# Editing a minibinder against a BolA family regulator

The target is a bacterial BolA family transcriptional regulator.

Target sequence: MSVTDTLTQKLREAFTPESLDVIDESNLHEGHAGHSGRSETHFRVHIVSPAFAGKSRIERHRMVNDLLAAELKGGVHALAIKAKAPGEA

Starting binder sequence: QKYKYGSIIEVRLGNLQIIYIDKNGDIATVSANDPLFRRMLKAAGYSDKDIDDLIKEAEKDFKAVKEKNVYVSFENGEFKKSKDPYILQ

The two are predicted to dock like this:
Amino acid sequence: MSVTDTLTQKLREAFTPESLDVIDESNLHEGHAGHSGRSETHFRVHIVSPAFAGKSRIERHRMVNDLLAAELKGGVHALAIKAKAPGEA
Amino acid sequence: QKYKYGSIIEVRLGNLQIIYIDKNGDIATVSANDPLFRRMLKAAGYSDKDIDDLIKEAEKDFKAVKEKNVYVSFENGEFKKSKDPYILQ
Repeated sequence: MSVTDTLTQKLREAFTPESLDVIDESNLHEGHAGHSGRSETHFRVHIVSPAFAGKSRIERHRMVNDLLAAELKGGVHALAIKAKAPGEA
Repeated sequence: QKYKYGSIIEVRLGNLQIIYIDKNGDIATVSANDPLFRRMLKAAGYSDKDIDDLIKEAEKDFKAVKEKNVYVSFENGEFKKSKDPYILQ
């Protein structure tokens, strides 16, 4: 199972989101110094979930990071998160 | 919006991770071991000296306070440390 699939499955199970985009951005770093051409190392997550209602941005980030801690210790080097509650712009 | 170029340092589970607001305004985590880490922080407005100082501060906290979070913001050209995530918003 790919890293993208693992992140997607974990996010769906934990937060039952109204919308979820998991974007592998590893290719945006190709050709830069220090980048090895590896895939599935840099992700952007856009997630809308009622689980985030009443939570600050940093709390929401922490909730997602805690869920994905194993991946962040492993092959995921960077994770950008936009987390919203339903009805937020 | 108050923390346009803020950064947040978290030390957890034996890893040094930098949490910051990226160029897109999203909250991002990047491993200090990622070969592109310095480039990503520089794109967010940090100088090489700021990054070096940030890493030194995070390493002191890591040794002293295993599995505790230390929040760092960059505001008016100064790094400010807090254990209260509310201050970073």

All structures and binding effects here are computed rather than measured, so they may be mistaken.

## The binder's strands and nearby loops

What happens when binder Asp34, a loop residue that hydrogen-bonds to target His42 and His77, changes to Tyr?

Predicted binding stays about the same, and the starting design is kept. Tyr34 finds no steady partner, which suggests that those hydrogen bonds are dispensable in this setting.

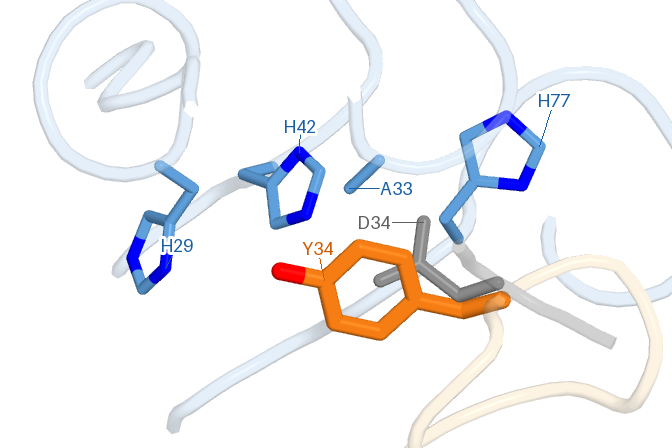
Asp34 to Tyr, with the old side chain gray, the new one orange, and target His29, Ala33, His42 and His77 blue. The close-ups each come from a single predicted structure, whose polar contacts are dashed; the text goes by what most predictions agree on, which may be fewer bonds.

Binder Glu10 forms a salt bridge with target Arg62, and the backbone of Gly25 bonds to target Arg57. What do Glu10 to Lys and Gly25 to Asn do together?

The score barely moves, so neither is kept. The binder shifts and loses the salt bridge, while Asn25 adds a hydrogen bond to Arg57 and binder Leu88 meets target Ile58. Gains and losses may cancel.

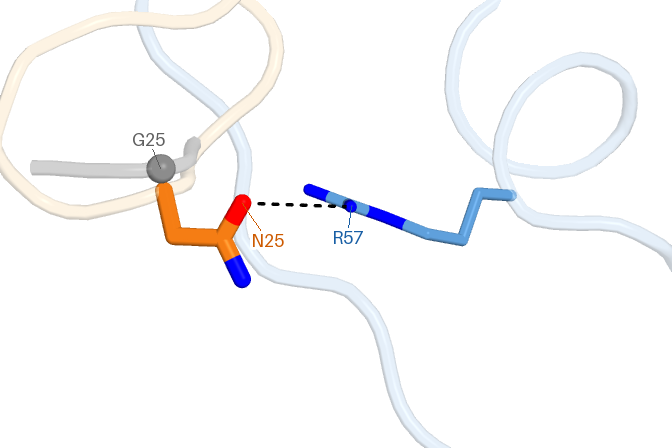
Gly25 to Asn beside target Arg57.

How does Asn15 to Glu fare, at a binder loop position with no steady target contact?

It leaves predicted binding essentially unchanged and is set aside. Glu15 only grazes target Leu72 and Lys73, probably too loosely for a useful charge pair. Binder Pro85 also gains contact with target Arg62.

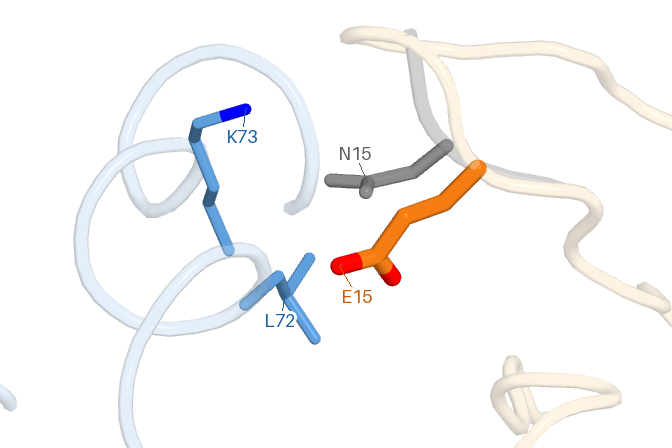
Asn15 to Glu near target Leu72 and Lys73.

What about Ala28 to Glu with Arg39 to Lys, where the binder's third strand rests on target Ala80 and its helix on target His32?

This variant scores about level with the start, which stays. Glu28 touches target Leu79 as well as Ala80, while Lys39 lets go of the target. The edits may be harmless or may offset each other.

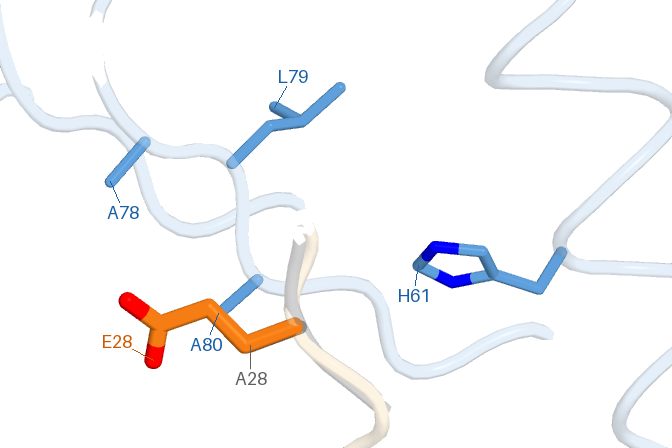
Ala28 to Glu with target His61, Ala78, Leu79 and Ala80.

And Ala28 to Leu alone, at the same spot against target Ala80?

The edit is predicted to weaken binding and is dropped. No reliable bound arrangement emerges, so contacts cannot explain the loss. Since Glu was tolerated, side-chain shape or polarity seems a likelier cause than size alone.

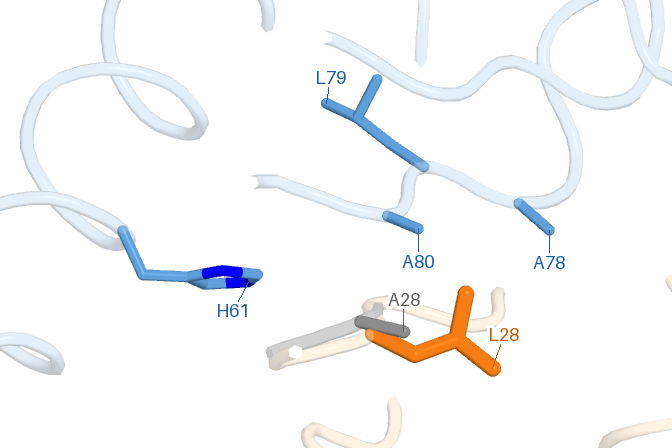
Ala28 to Leu with target His61, Ala78, Leu79 and Ala80.

What if Ala28 to Thr, facing target Ala80, comes with Asp22 to Tyr, replacing a second-strand residue that pairs with target Arg44?

This variant is far inferior by the score and is discarded. Its placement on the target is uncertain. Tyr cannot supply Asp's charge, and a branched residue may suit position 28 poorly, but the two effects cannot be separated.

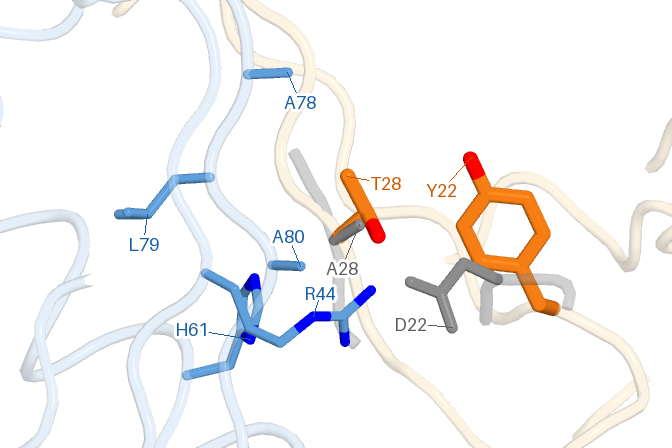
Ala28 to Thr and Asp22 to Tyr, with target residues including Arg44 and Ala80.

Binder Asp26, in the third strand, makes salt bridges to target Arg44 and Lys82 and lies against Ile81. What follows from Asp26 to Pro?

Predicted binding hardly changes, and the start remains the best design so far. The binder repositions, putting Pro26 against target Arg57, Ile58 and His61. Binder Asp22 loses its salt bridge too, but new contacts from binder Arg12 and Leu13 to target Arg62, Asp66 and Ala69 may compensate.

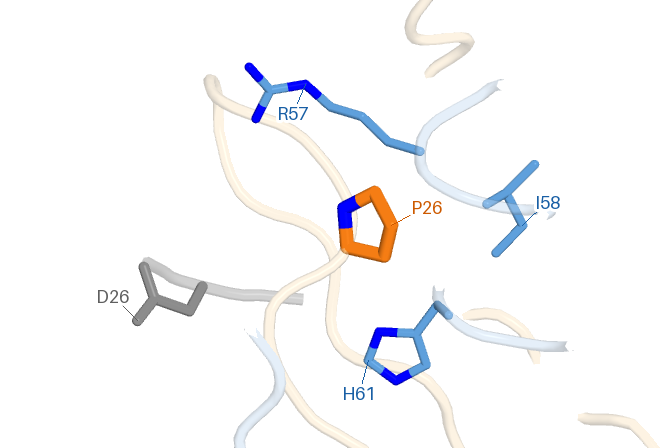
Asp26 to Pro near target Arg57, Ile58 and His61, with the old binder laid onto the new pose.

What comes of Ser31 to Thr, where the binder's third strand pairs backbone to backbone with target His77?

The edit is predicted to strengthen binding and is carried forward. Thr31 keeps the pairing, adds a hydrogen bond to the His77 backbone, and nestles against target Leu72 and His77. Binder Gln17 and Thr29 also gain contacts with target Asn65. Thr suits strands and retains Ser's hydroxyl, and its extra methyl group probably improves the fit.

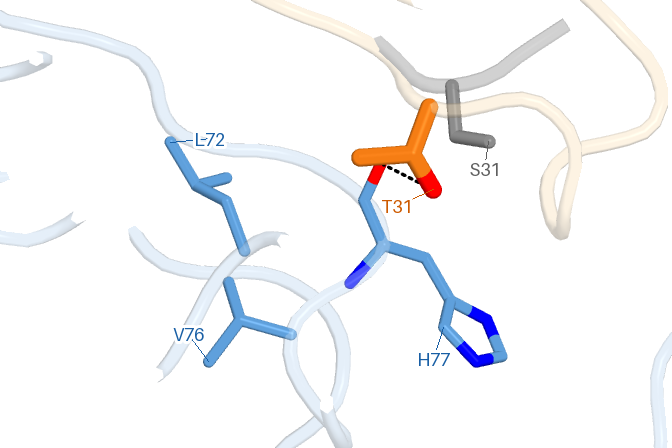
Ser31 to Thr with target Leu72, Val76 and His77.

## Loops around the interface

With Thr31 in place, what is the effect of Asp84 to Glu, at a binder loop position lacking steady target contact?

The score shows no real difference, so Asp stays. Glu84 does not engage the target either, and it carries the same charge.

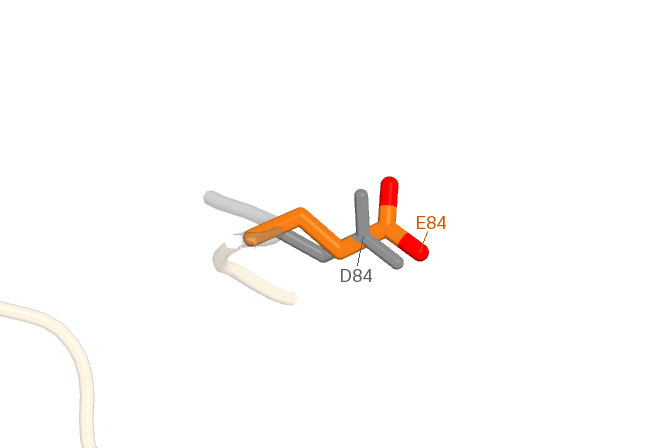
Asp84 to Glu, with no target residue close enough to draw.

How does Asp34 to Glu compare, lengthening the binder side chain that hydrogen-bonds to target His42?

By the score it is inferior to the best design so far and is not kept. Glu34 has no steady partner, binder Thr31 loses its added contacts with target Leu72 and the His77 backbone, and binder Gln17 releases target Asn65. Tyr was tolerated before Thr31 arrived, so Asp34 may matter mainly by supporting these newer contacts.

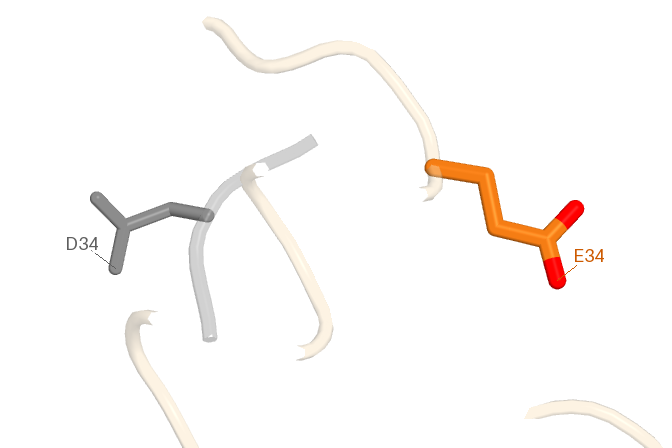
Asp34 to Glu, with the old binder laid onto the new pose and no target residue nearby.

Binder Phe62 sits in a loop and just brushes target Lys73. What does Phe62 to Pro do?

It gives a variant that is superior by the score and becomes the best design so far. Pro62 makes no steady target contact, so the interface does not explain the gain. Proline's restricted backbone might steady the loop.

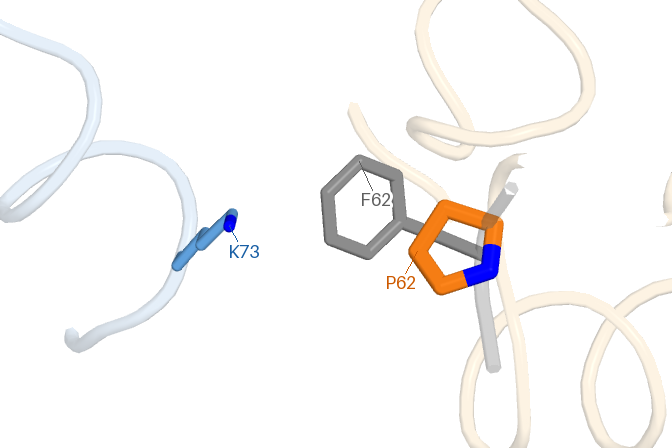
Phe62 to Pro near target Lys73.

What about Tyr3 to Trp with Gly25 to Ser, at two binder positions that touch target Arg57?

Together they are predicted to weaken binding, and both are dropped. Trp3 only skims target Ile58, while Ser25 keeps the backbone bond to Arg57. Binder Arg12 also loses its salt bridge to target Asp66. Either larger side chain could be nudging the binder out of place.

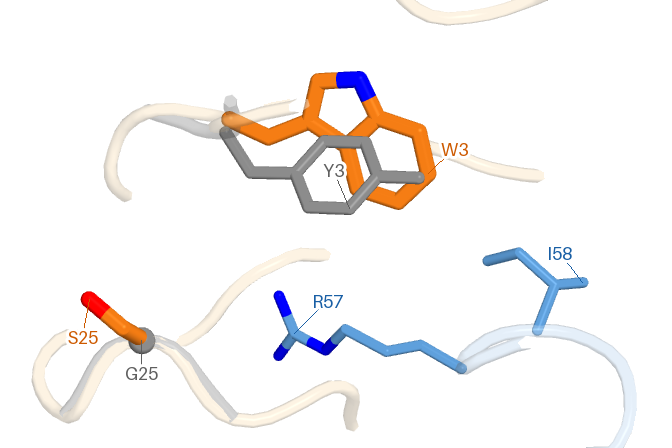
Tyr3 to Trp and Gly25 to Ser with target Arg57 and Ile58.

How does Asp34 to Ile fare, given that this binder residue now contacts target His42 and His77?

It is predicted to weaken binding greatly, so Asp remains. Ile34 holds neither histidine, and the binder loses Thr31's extra hydrogen bond and contacts with target Asn65. As with Glu, the short polar Asp seems to support its neighbours once Thr31 is present.

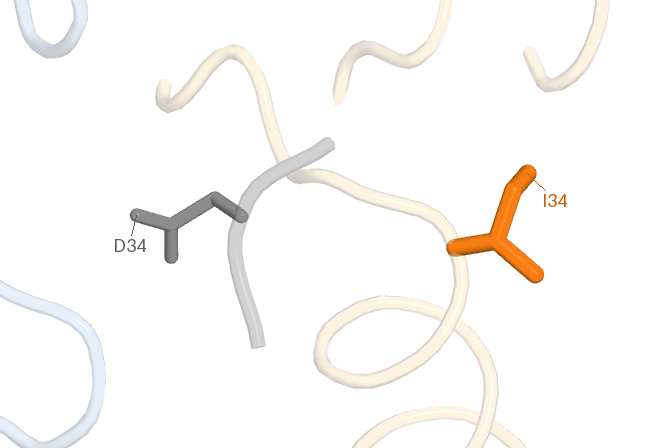
Asp34 to Ile, with the old binder laid onto the new pose and no target residue nearby.

What happens with Asn24 to Asp, where a binder loop leans on target Arg44?

Predicted binding is much the same, and Asn is retained. Asp24 adds a salt bridge to Arg44, but binder Asp22 and Asp26 already lie by that arginine, so another acid may offer little.

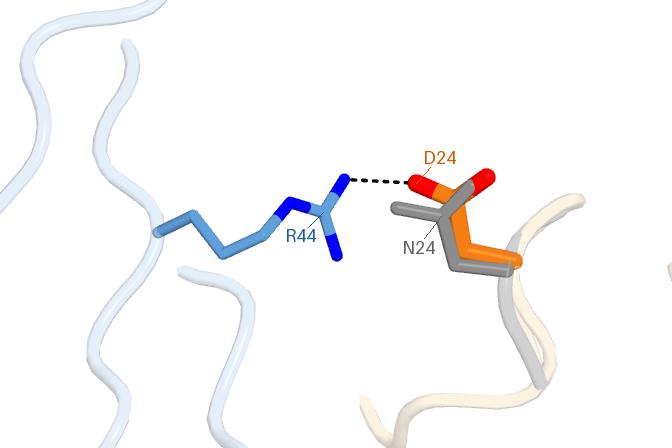
Asn24 to Asp beside target Arg44.

## The target's helix and the loop around His77

Binder Ile27 lies against target Arg57 and His61 and pairs with the Ile81 backbone, while binder Asn33 touches target His35 and His77. What do Ile27 to Leu and Asn33 to Lys bring?

The variant roughly ties with the best design so far and is not adopted. Leu27 keeps similar packing and reaches target Ile58. Lys33 trades the His35 bond for bonds to the backbone of target Lys73 and Gly74, apparently an even exchange overall.

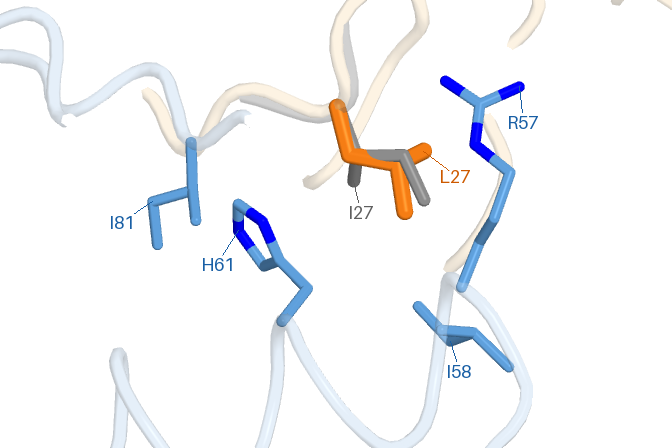
Ile27 to Leu with target Arg57, Ile58, His61 and Ile81.

Starting from those same contacts, what if Asn33 to Lys accompanies Ile27 to Asp?

This pair is predicted to strengthen binding, and both edits are carried forward. Asp27 keeps the strand pairing, forms a salt bridge with target Arg57 and hydrogen-bonds to target His61, which binder Ile9 and Glu10 now also contact. Lys33 behaves as in the Leu variant, so the difference points to Asp27, whose charge probably suits these polar neighbours. Whether Lys33 helps is unresolved.

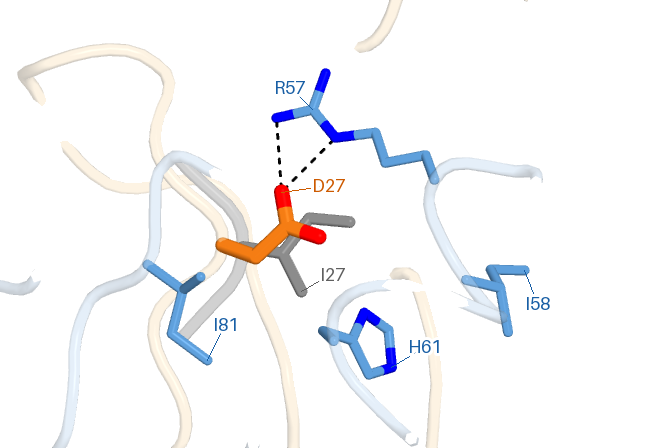
Ile27 to Asp with target Arg57, Ile58, His61 and Ile81.

Binder Glu10 now engages target His61 and Arg62, and Thr31 sits against target Leu72 and His77. What results from Glu10 to Gly with Thr31 to Trp?

The variant is far inferior by the score and is discarded. Gly10 loses hold of the target, and binder Arg12 parts from target Asp66. Trp31 reaches further, to target Ala78 and Leu79, but lacks Thr's extra hydrogen bond. A loosened first strand, a bulky ring or both could be responsible.

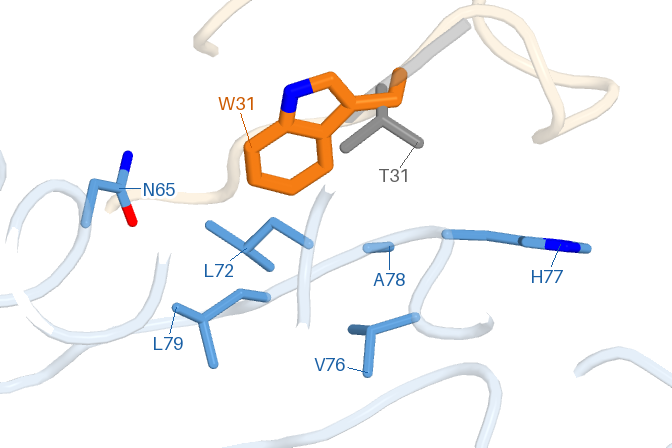
Thr31 to Trp with target residues including Leu72, His77, Ala78 and Leu79.

What about Gln17 to Ile, at a position in the binder's second strand that lightly touches target Asn65 and Leu72?

It is predicted to weaken binding sharply, so Gln stays. Ile17 still grazes Asn65, but binder Ile9 and Glu10 lose target His61, and binder Arg12 comes close to the similarly charged target Arg62. The cost probably arises from these indirect changes.

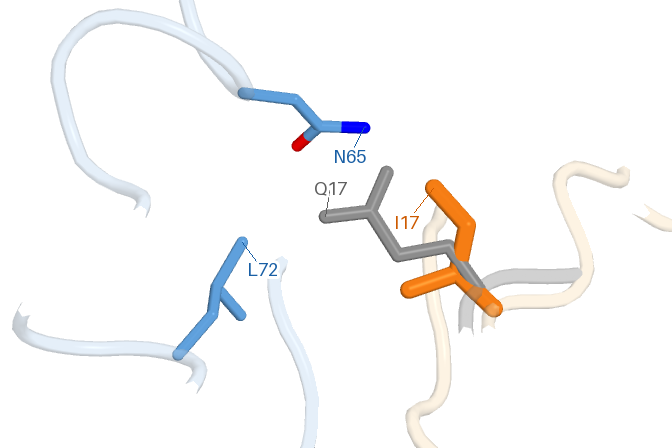
Gln17 to Ile near target Asn65 and Leu72.

How do Arg12 to His and Thr31 to Ile fare, replacing the binder's first-strand partner for target Asp66 and its contact with target Leu72 and His77?

By the score the pair is far inferior, and neither is kept. His12 loses the salt bridge and merely brushes target Arg62. Ile31 preserves the packing and backbone pairing but has no hydroxyl for the extra bond, and binder Ile9 and Glu10 again release target His61. Lost polar contacts at either edited site may account for the drop.

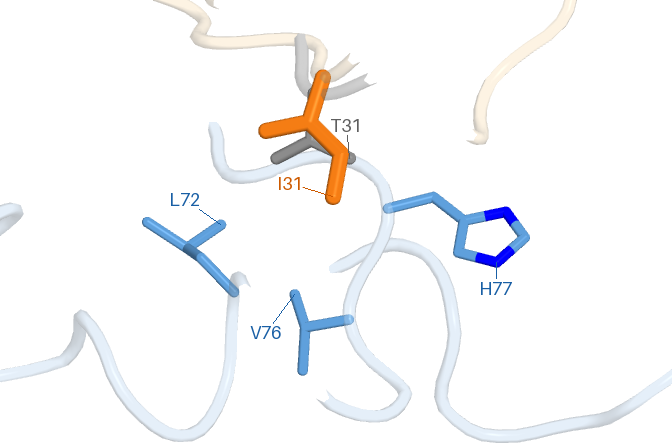
Thr31 to Ile with target Leu72, Val76 and His77.

## The whole interface

The best design overall carries Ile27 to Asp, Ser31 to Thr, Asn33 to Lys and Phe62 to Pro. It is far superior to the start by the score, and its interface is predicted with confidence.

Final binder sequence: QKYKYGSIIEVRLGNLQIIYIDKNGDDATVTAKDPLFRRMLKAAGYSDKDIDDLIKEAEKDPKAVKEKNVYVSFENGEFKKSKDPYILQ

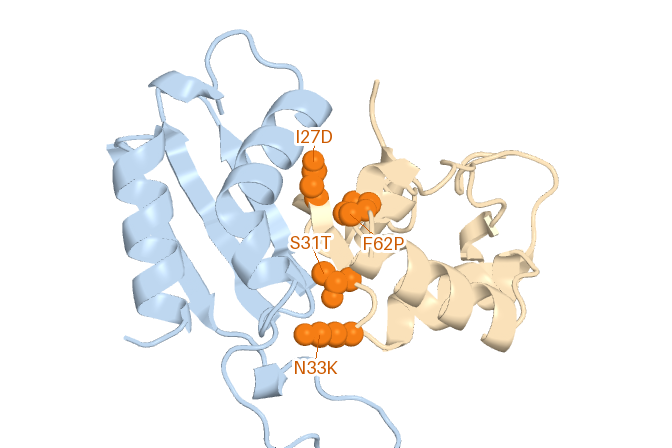
The final complex, with the target pale blue, the binder pale orange and side chains that differ from the start as orange spheres.

What does this target want from a binder?

The predictions favor a strand whose positions 27, 29 and 31 pair with the backbone of target Ile81, Leu79 and His77. Binder position 27 does best as Asp, facing target Arg57 and His61, at least alongside Lys33. Position 31 does best as Thr, which combines compact packing with a hydrogen bond.

Around that strand, they favor keeping binder Asp34 by target His42, Gln17 near target Asn65, and Pro in the loop at binder position 62. The best design also sets acids against target Arg44 and Lys82, Glu10 against target His61 and Arg62, and Arg12 against target Asp66, although some of these pairs were lost without cost when the binder shifted.

The predictions argue against Leu at binder position 28, Ile at 17, and Glu or Ile at 34 once Thr31 is present. Large nonpolar residues at 31 also look unpromising, though they appear only alongside other edits.